The target is an acetyltransferase, N-acetylglutamate synthase, from Propionibacteriales.

Target sequence: MEIRLVEESEYDAVAALIVAVYVDGGFIPVEADYVNELRDTAGRAHDSEVWVALEDGLLLGTVTYCPAGSGHREVAQDGEGEFRMLAVDPSARGRGLGETLVRHCLARSQAAGDHAMALSTMEEMTGAHRIYGRLGFVRTPAKDWTPGRDVCLWAFRLDY

Starting binder sequence: MHLDFPIVYRGREFQIRVVPFAELKFRVAVREGNKGGIYFVSVERIDDLLDAVIRAIEEYISR

Structure prediction before any mutation:
């Protein structure tokens, strides 16, 4: 398993993985405007860290770490890290890859001197909620928000 | 690099974030309290960006 920053030639594959998880997984309608946000790997890579997990050249997972100064941050305040767009290929589920990618983001944030990690995730993605709970994330309902008519995001926070 | 600014439009206050991601192409996030919308816009000239932001706000309002 290799975890590294995305290469430009991989942007389409990352976008396809995220769409497959979020749209084909039934969380977001294919016609929703938010699908454009899901596809925009190039935009995220411009000011954020798009990480990929590969095995034998196959893309199995991705996460976007949004450092201080990133315009793709949605809920983090000063002194906090944020990650977005966690997606694991269904064929790789049950191997702890989602947790591995989240821990990678936690390490990046702690190395930057942050005191907490923040995120917002689909209300319906209960599998992701279980990962966050096991890692010690707690709900921050005051930060819940709706970036589109059909998209409700629940906010979570982990203090280091 | 990105731009953050408030704007009052038709008596409502919005928080706007504009993130460039390619030449003359921008991600415009419109937020009003805990609701928002994300709009990808292209302009012919940088001077047209504010008008594109206003159109994104109008699209958000019309939802």
């Amino acid at each position: 398993m290799e975890i590294r920053l995305v290469e430009e030639s991989e942007y389409d594959a990352v976008a396809a993985l995220i769409v497959a998880v979020y749209v084909d997984g039934g969380f977001i309608p294919v016609e929703a405007d938010y699908v454009n946000e899901l596809r925009d790997t190039a935009g995220r890579a411009h000011d954020s860290e798009v990480w990929v997990a590969l095995e034998d050249g196959l893309l199995l997972g991705t996460v976007t770490y949004c450092p201080a100064g990133s315009g793709h941050r949605e809920v983090a305040q000063d002194g906090e890290g944020e990650f977005r767009m966690l997606a694991v290929d269904p064929s790789a589920r049950g191997r702890g890859l989602g947790e591995t990618l989240v821990r990678h983001c936690l390490a990046r944030s702690q190395a930057a001197g942050d005191h907490a990690m923040a995120l917002s995730t689909m209300e319906e993605m209960t599998g992701a909620h279980r990962i966050y709970g096991r890692l010690g994330f707690v709900r921050t309902p005051a930060k819940d928000w709706t970036p589109g008519r059909d998209v409700c995001l629940w906010a979570f926070r982990l203090d280091y | 690099m990105h731009l953050d600014f408030p704007i009052v439009y038709r008596g409502r206050e919005f928080q706007i974030r504009v993130v460039p991601f390619a030449e003359l192409k921008f991600r415009v996030a419109v937020r009003e309290g805990n609701k928002g919308g994300i709009y990808f816009v292209s302009v012919e000239r940088i001077d047209d960006l504010l008008d594109a932001v206003i159109r994104a706000i109008e699209e958000y309002i019309s939802r």

All structures and outcomes here are computed predictions, not measurements.

## Variant 1: R55E

Binder R55, in the helix, has no steady target contact. Is R55E worth synthesizing for tighter binding?

Probably not; predicted binding looks unchanged, and the starting design remains the incumbent. E55 makes no lasting contact either, although binder G37 gains a backbone hydrogen bond with target P147.

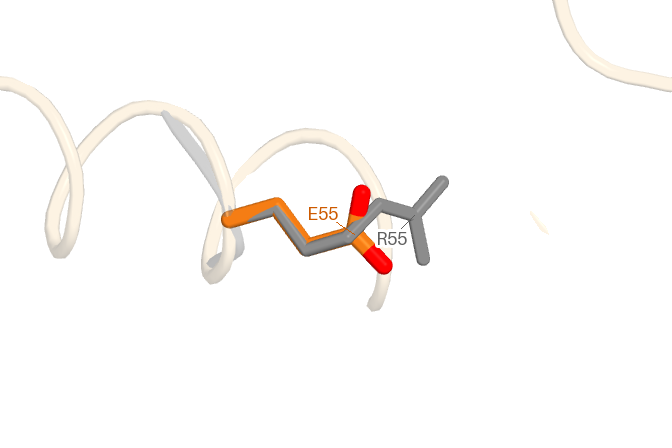
R55E, with the old side chain gray and the new one orange; target residues, otherwise blue, are too distant to appear. The close-ups each come from a single predicted structure, whose polar contacts are dashed; the text follows the consensus of the predictions, so the two can differ.

## Variant 2: F21T

Binder F21, on strand 2, rests against target G43. Is F21T a gain, a loss or a wash?

A predicted gain, making this the incumbent. T21 still touches G43, so the contacts alone don't explain it. Perhaps a smaller side chain fits this target helix better.

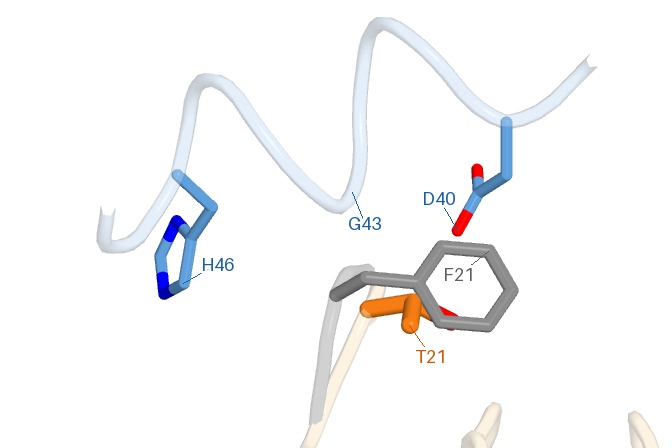
F21T beside target D40, G43 and H46.

## Variant 3: R31Q

Binder R31, on strand 3, hydrogen-bonds to the backbone of target E74 and lies against W145. What is the expected outcome of R31Q?

Probably much weaker binding, so R31 stays. The variant cannot be placed reliably on the target. Glutamine may be too short to reach both partners.

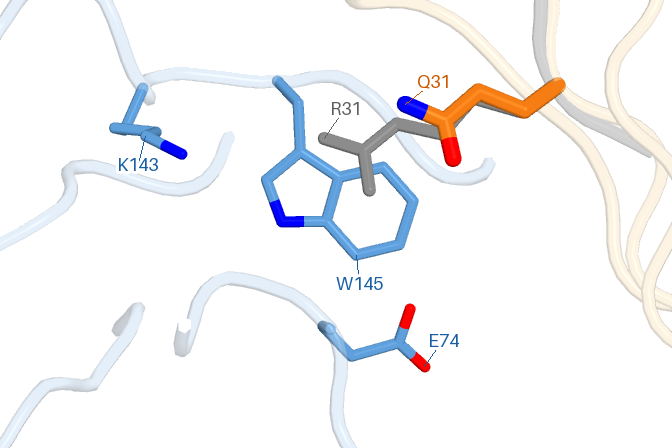
R31Q overlaid on the incumbent's pose, with target E74, K143 and W145.

## Variant 4: R27M

Binder R27, on strand 3, forms salt bridges with target E37 and E74 and touches H72, close to the like-charged R84. Would you keep R27M or drop it?

Drop it; predicted binding suffers badly. No dependable binding arrangement emerges. Neutral methionine cannot form the salt bridges, which likely outweigh any repulsion from R84.

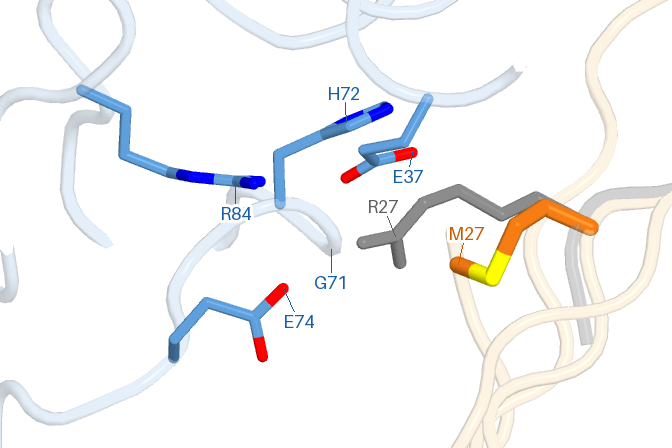
R27M overlaid on the incumbent's pose, with target E37, H72, E74 and R84.

## Variant 5: R63H

The binder's terminal R63 touches target G148. Does R63H weaken or strengthen the grip?

Neither; the modelled grip is essentially unchanged, and R63 stays. H63 has no steady partner, suggesting that the terminal contact contributes little.

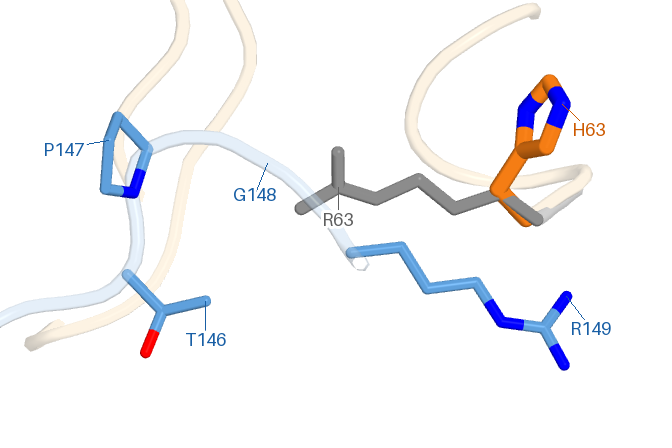
R63H near target T146, P147, G148 and R149.

## Variant 6: A29V

Binder A29, on strand 3, makes no lasting target contact. Is A29V worth making for tighter binding?

Likely yes; predicted binding improves, and this becomes the incumbent. V29 reaches target W145, plausibly filling a gap beside its aromatic ring. Binder R27 also gains a hydrogen bond to the backbone of target G71, and binder I38 meets target P147.

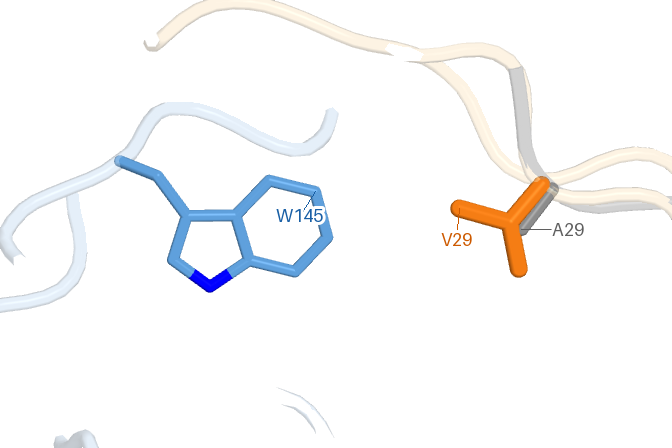
A29V beside target W145.

## Variant 7: F40Y

Binder F40, on strand 4, sits against target N36, E37 and D40. A quick check on F40Y: gain, loss or wash?

A predicted loss, so F40 stays. Y40 keeps those contacts and adds a hydrogen bond to E37, which leaves the loss unexplained. Stripping water from the hydroxyl may cost more than the bond repays.

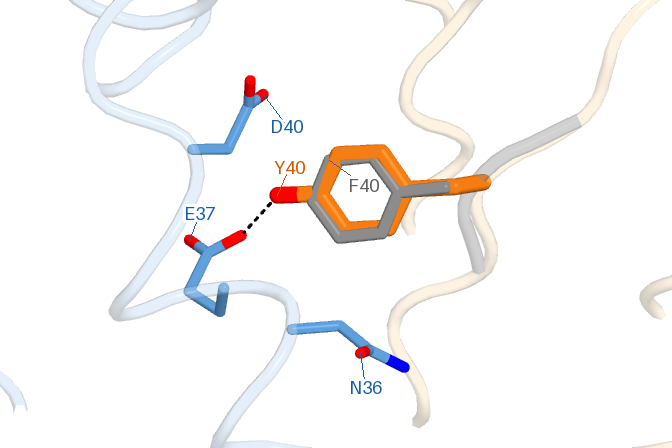
F40Y beside target N36, E37 and D40.

## Variant 8: K35M

Binder K35, on strand 4, only grazes target T146. What should we expect from K35M?

Probably unchanged binding, so the incumbent stands. M35 settles against T146, but the closer contact apparently adds little.

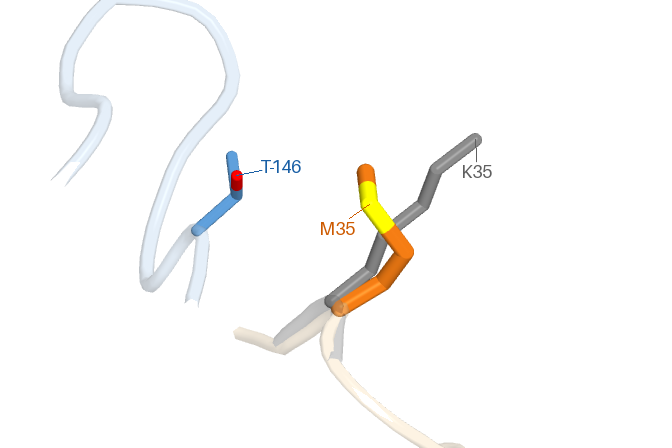
K35M beside target T146.

## Variant 9: K35L

K35L replaces the same binder lysine, with its glancing contact to target T146. Would you keep it or drop it?

Either way, predicted binding barely shifts; K35 stays. L35 contacts T146, and binder R63 gains a backbone hydrogen bond to target R149. Extra hydrophobic contact seems unrewarded here.

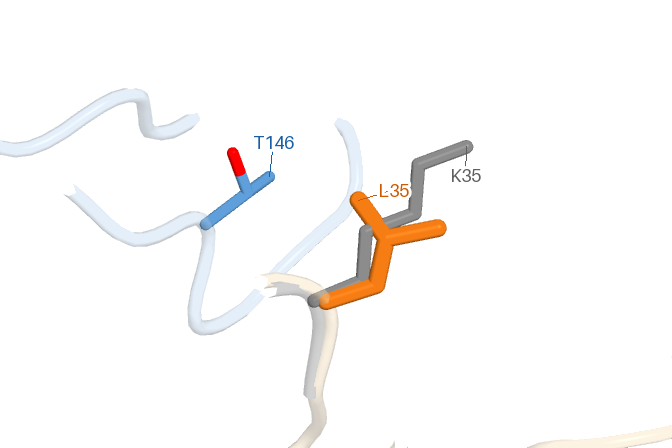
K35L beside target T146.

## Variant 10: T21E, N34R, I38V, R63K

Binder T21 touches target G43, and binder loop residue N34 shares a backbone hydrogen bond with target T146. Binder I38, on strand 4, contacts target Y34, E37 and P147, while binder R63 now forms a salt bridge with target D33 and touches R149. Do T21E, N34R, I38V and R63K together weaken or strengthen the grip?

They greatly weaken the predicted grip, and none is kept. The binder's placement becomes uncertain. Trimming I38 or adding negative charge near target D40 might hurt, but no edit can be singled out.

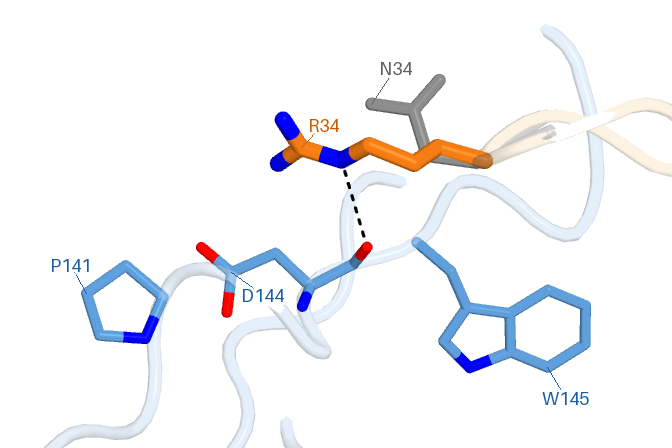
N34R near target P141, D144 and W145.

## Variant 11: T21S, R27N, R31I, R63D

Binder T21 and R63 have the contacts just described. Binder R27 engages target E37, G71, H72 and E74, and binder R31 engages target E74 and W145. Is combining T21S, R27N, R31I and R63D worth a synthesis?

No, it probably binds far worse, and the incumbent stands. No trustworthy complex emerges. Losing R27 and R31 is a plausible cause, given their single replacements, though these four edits are not separated.

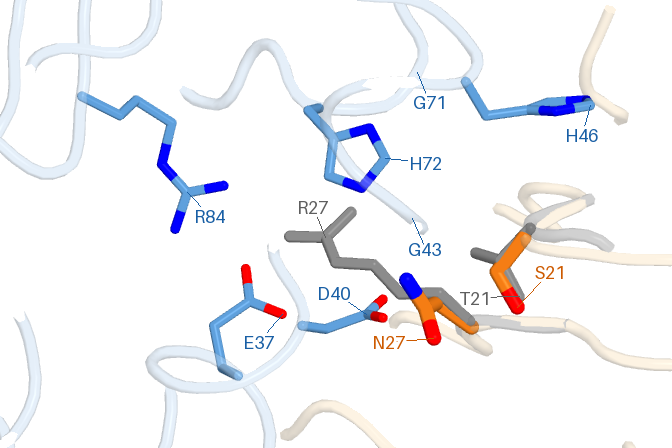
R27N and T21S overlaid on the incumbent's pose, with target E37, G43, G71 and H72.

## Variant 12: F40S

The ring of binder F40 covers target N36, E37 and D40. Is F40S a gain, a loss or a wash?

A predicted loss, so F40 is retained. S40 holds none of those contacts steadily, probably because it is too small to reach.

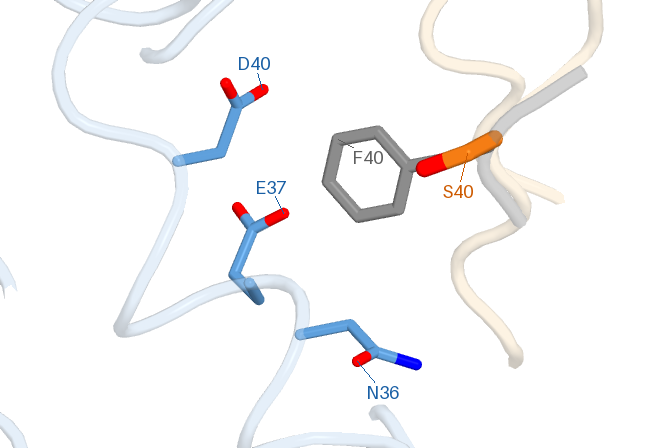
F40S with target N36, E37 and D40.

## Variant 13: N34T

Binder N34 pairs backbone to backbone with target T146. What is the expected outcome of N34T?

Probably unchanged binding, and N34 stays. T34 preserves the hydrogen bond, presumably because it needs only main-chain atoms.

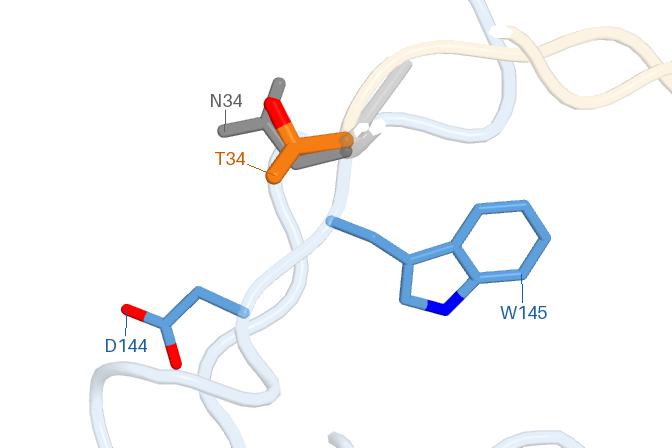
N34T near target D144 and W145.

## Variant 14: H2Y, Y9R, V19T, S62A

Binder loop residue H2 hydrogen-bonds to the backbone of target G69. Both H2 and binder V19, on strand 2, touch target G71. Binder Y9 (strand 1) and S62 (helix) lack steady target contacts. Would you keep or drop H2Y, Y9R, V19T and S62A together?

Keep them; predicted binding improves, and all four enter the incumbent. Y2 lies along target G69, S70 and G71, while T19 adds a hydrogen bond to the G71 backbone. R9 and A62 find no steady partners. Binder R17 loses its hydrogen bond to G71, and binder R27 loses packing against target E37 but keeps the salt bridge.

A flat ring and a small hydroxyl may suit this glycine-rich loop's exposed backbone, but no single edit can take the credit.

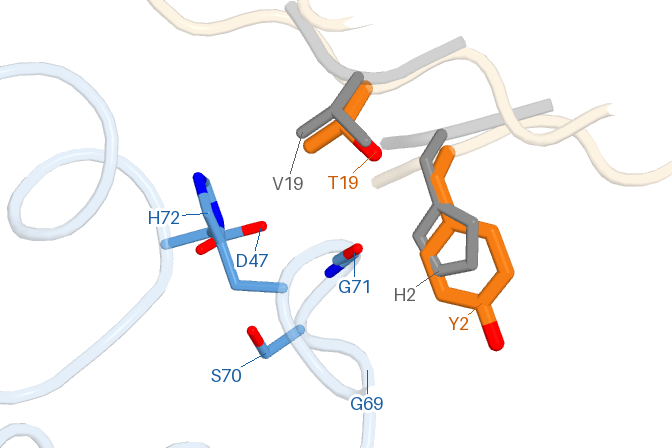
H2Y and V19T beside target G69, S70, G71 and H72.

## Variant 15: T21I

Binder T21 rests on target G43. Does T21I loosen or tighten the grip?

Neither, by prediction, so T21 stays. I21 keeps the contact. Threonine and isoleucine both branch at the beta carbon, suggesting that shape matters more here than polarity.

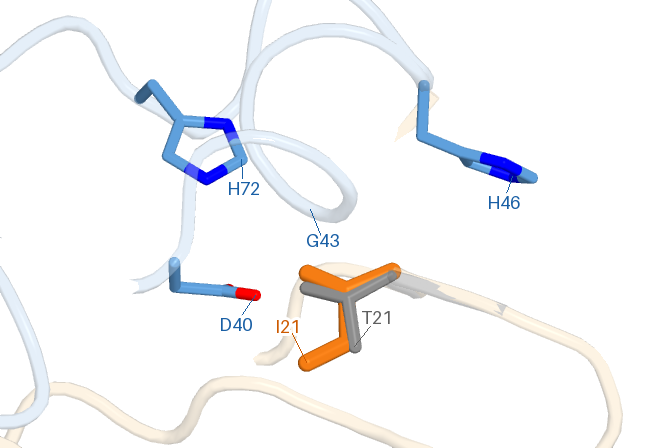
T21I near target D40, G43, H46 and H72.

## Variant 16: Y2H, T19V, T21F, V29A

Binder Y2 and T19 engage the target's G69–G71 loop, while binder T21 and V29 touch target G43 and W145, respectively. Is a variant with Y2H, T19V, T21F and V29A worth synthesizing?

No, it probably binds much worse, so the incumbent stands. H2 touches only G71, V19 loses the hydrogen bond, F21 merely brushes target D40 and G43, and A29 loses W145. Binder R27 also loses its bond to G71. Hydrogen bonds gained by binder R17 and G37, to target G71 and P147 respectively, apparently cannot compensate. This supports the four replaced residues as a group.

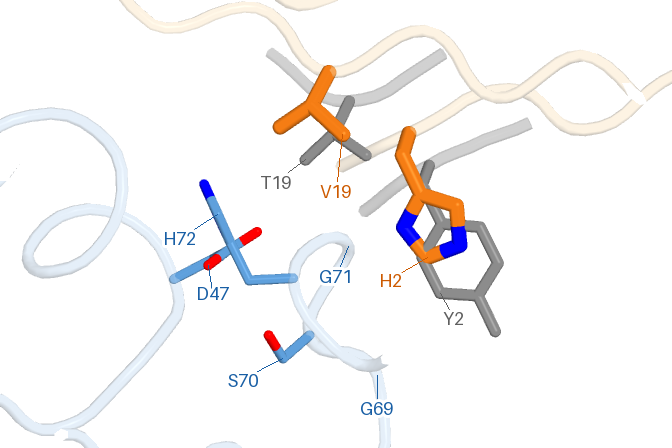
Y2H and T19V beside target G69, S70, G71 and H72.

## What the predictions favor

The best design is variant 14, which carries H2Y, Y9R, V19T, F21T, A29V and S62A. Its interface is confidently modelled, and it is predicted to bind far better than the starting design.

Final binder sequence: MYLDFPIVRRGREFQIRVTPTAELKFRVVVREGNKGGIYFVSVERIDDLLDAVIRAIEEYIAR

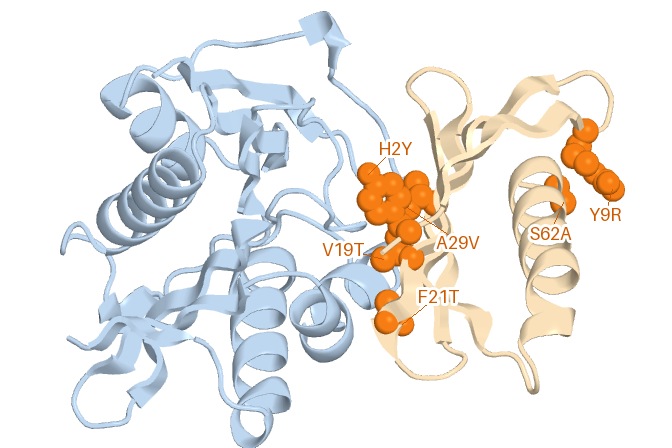
The final complex, with the target pale blue, the binder pale orange and side chains changed from the start as orange spheres.

The predictions favor arginine at binder positions 27 and 31, the first pairing with target E37 and E74, the second reaching the E74 backbone and W145. They favor valine at 29 against target W145, phenylalanine at 40 against target N36, E37 and D40, and threonine or isoleucine at 21 beside target G43. Tyrosine at 2 and threonine at 19 appear to suit the target's glycine-rich loop, though neither was tested alone. Binder I38 adds packing, R17 bonds to the backbone of target R73, and the backbones of binder N34 and G36 pair with target T146.

The predictions show little benefit from the single edits tried at binder positions 34, 35, 55 and 63. They argue against replacing R27 or R31, returning to phenylalanine at 21 or alanine at 29, and putting serine or tyrosine at 40.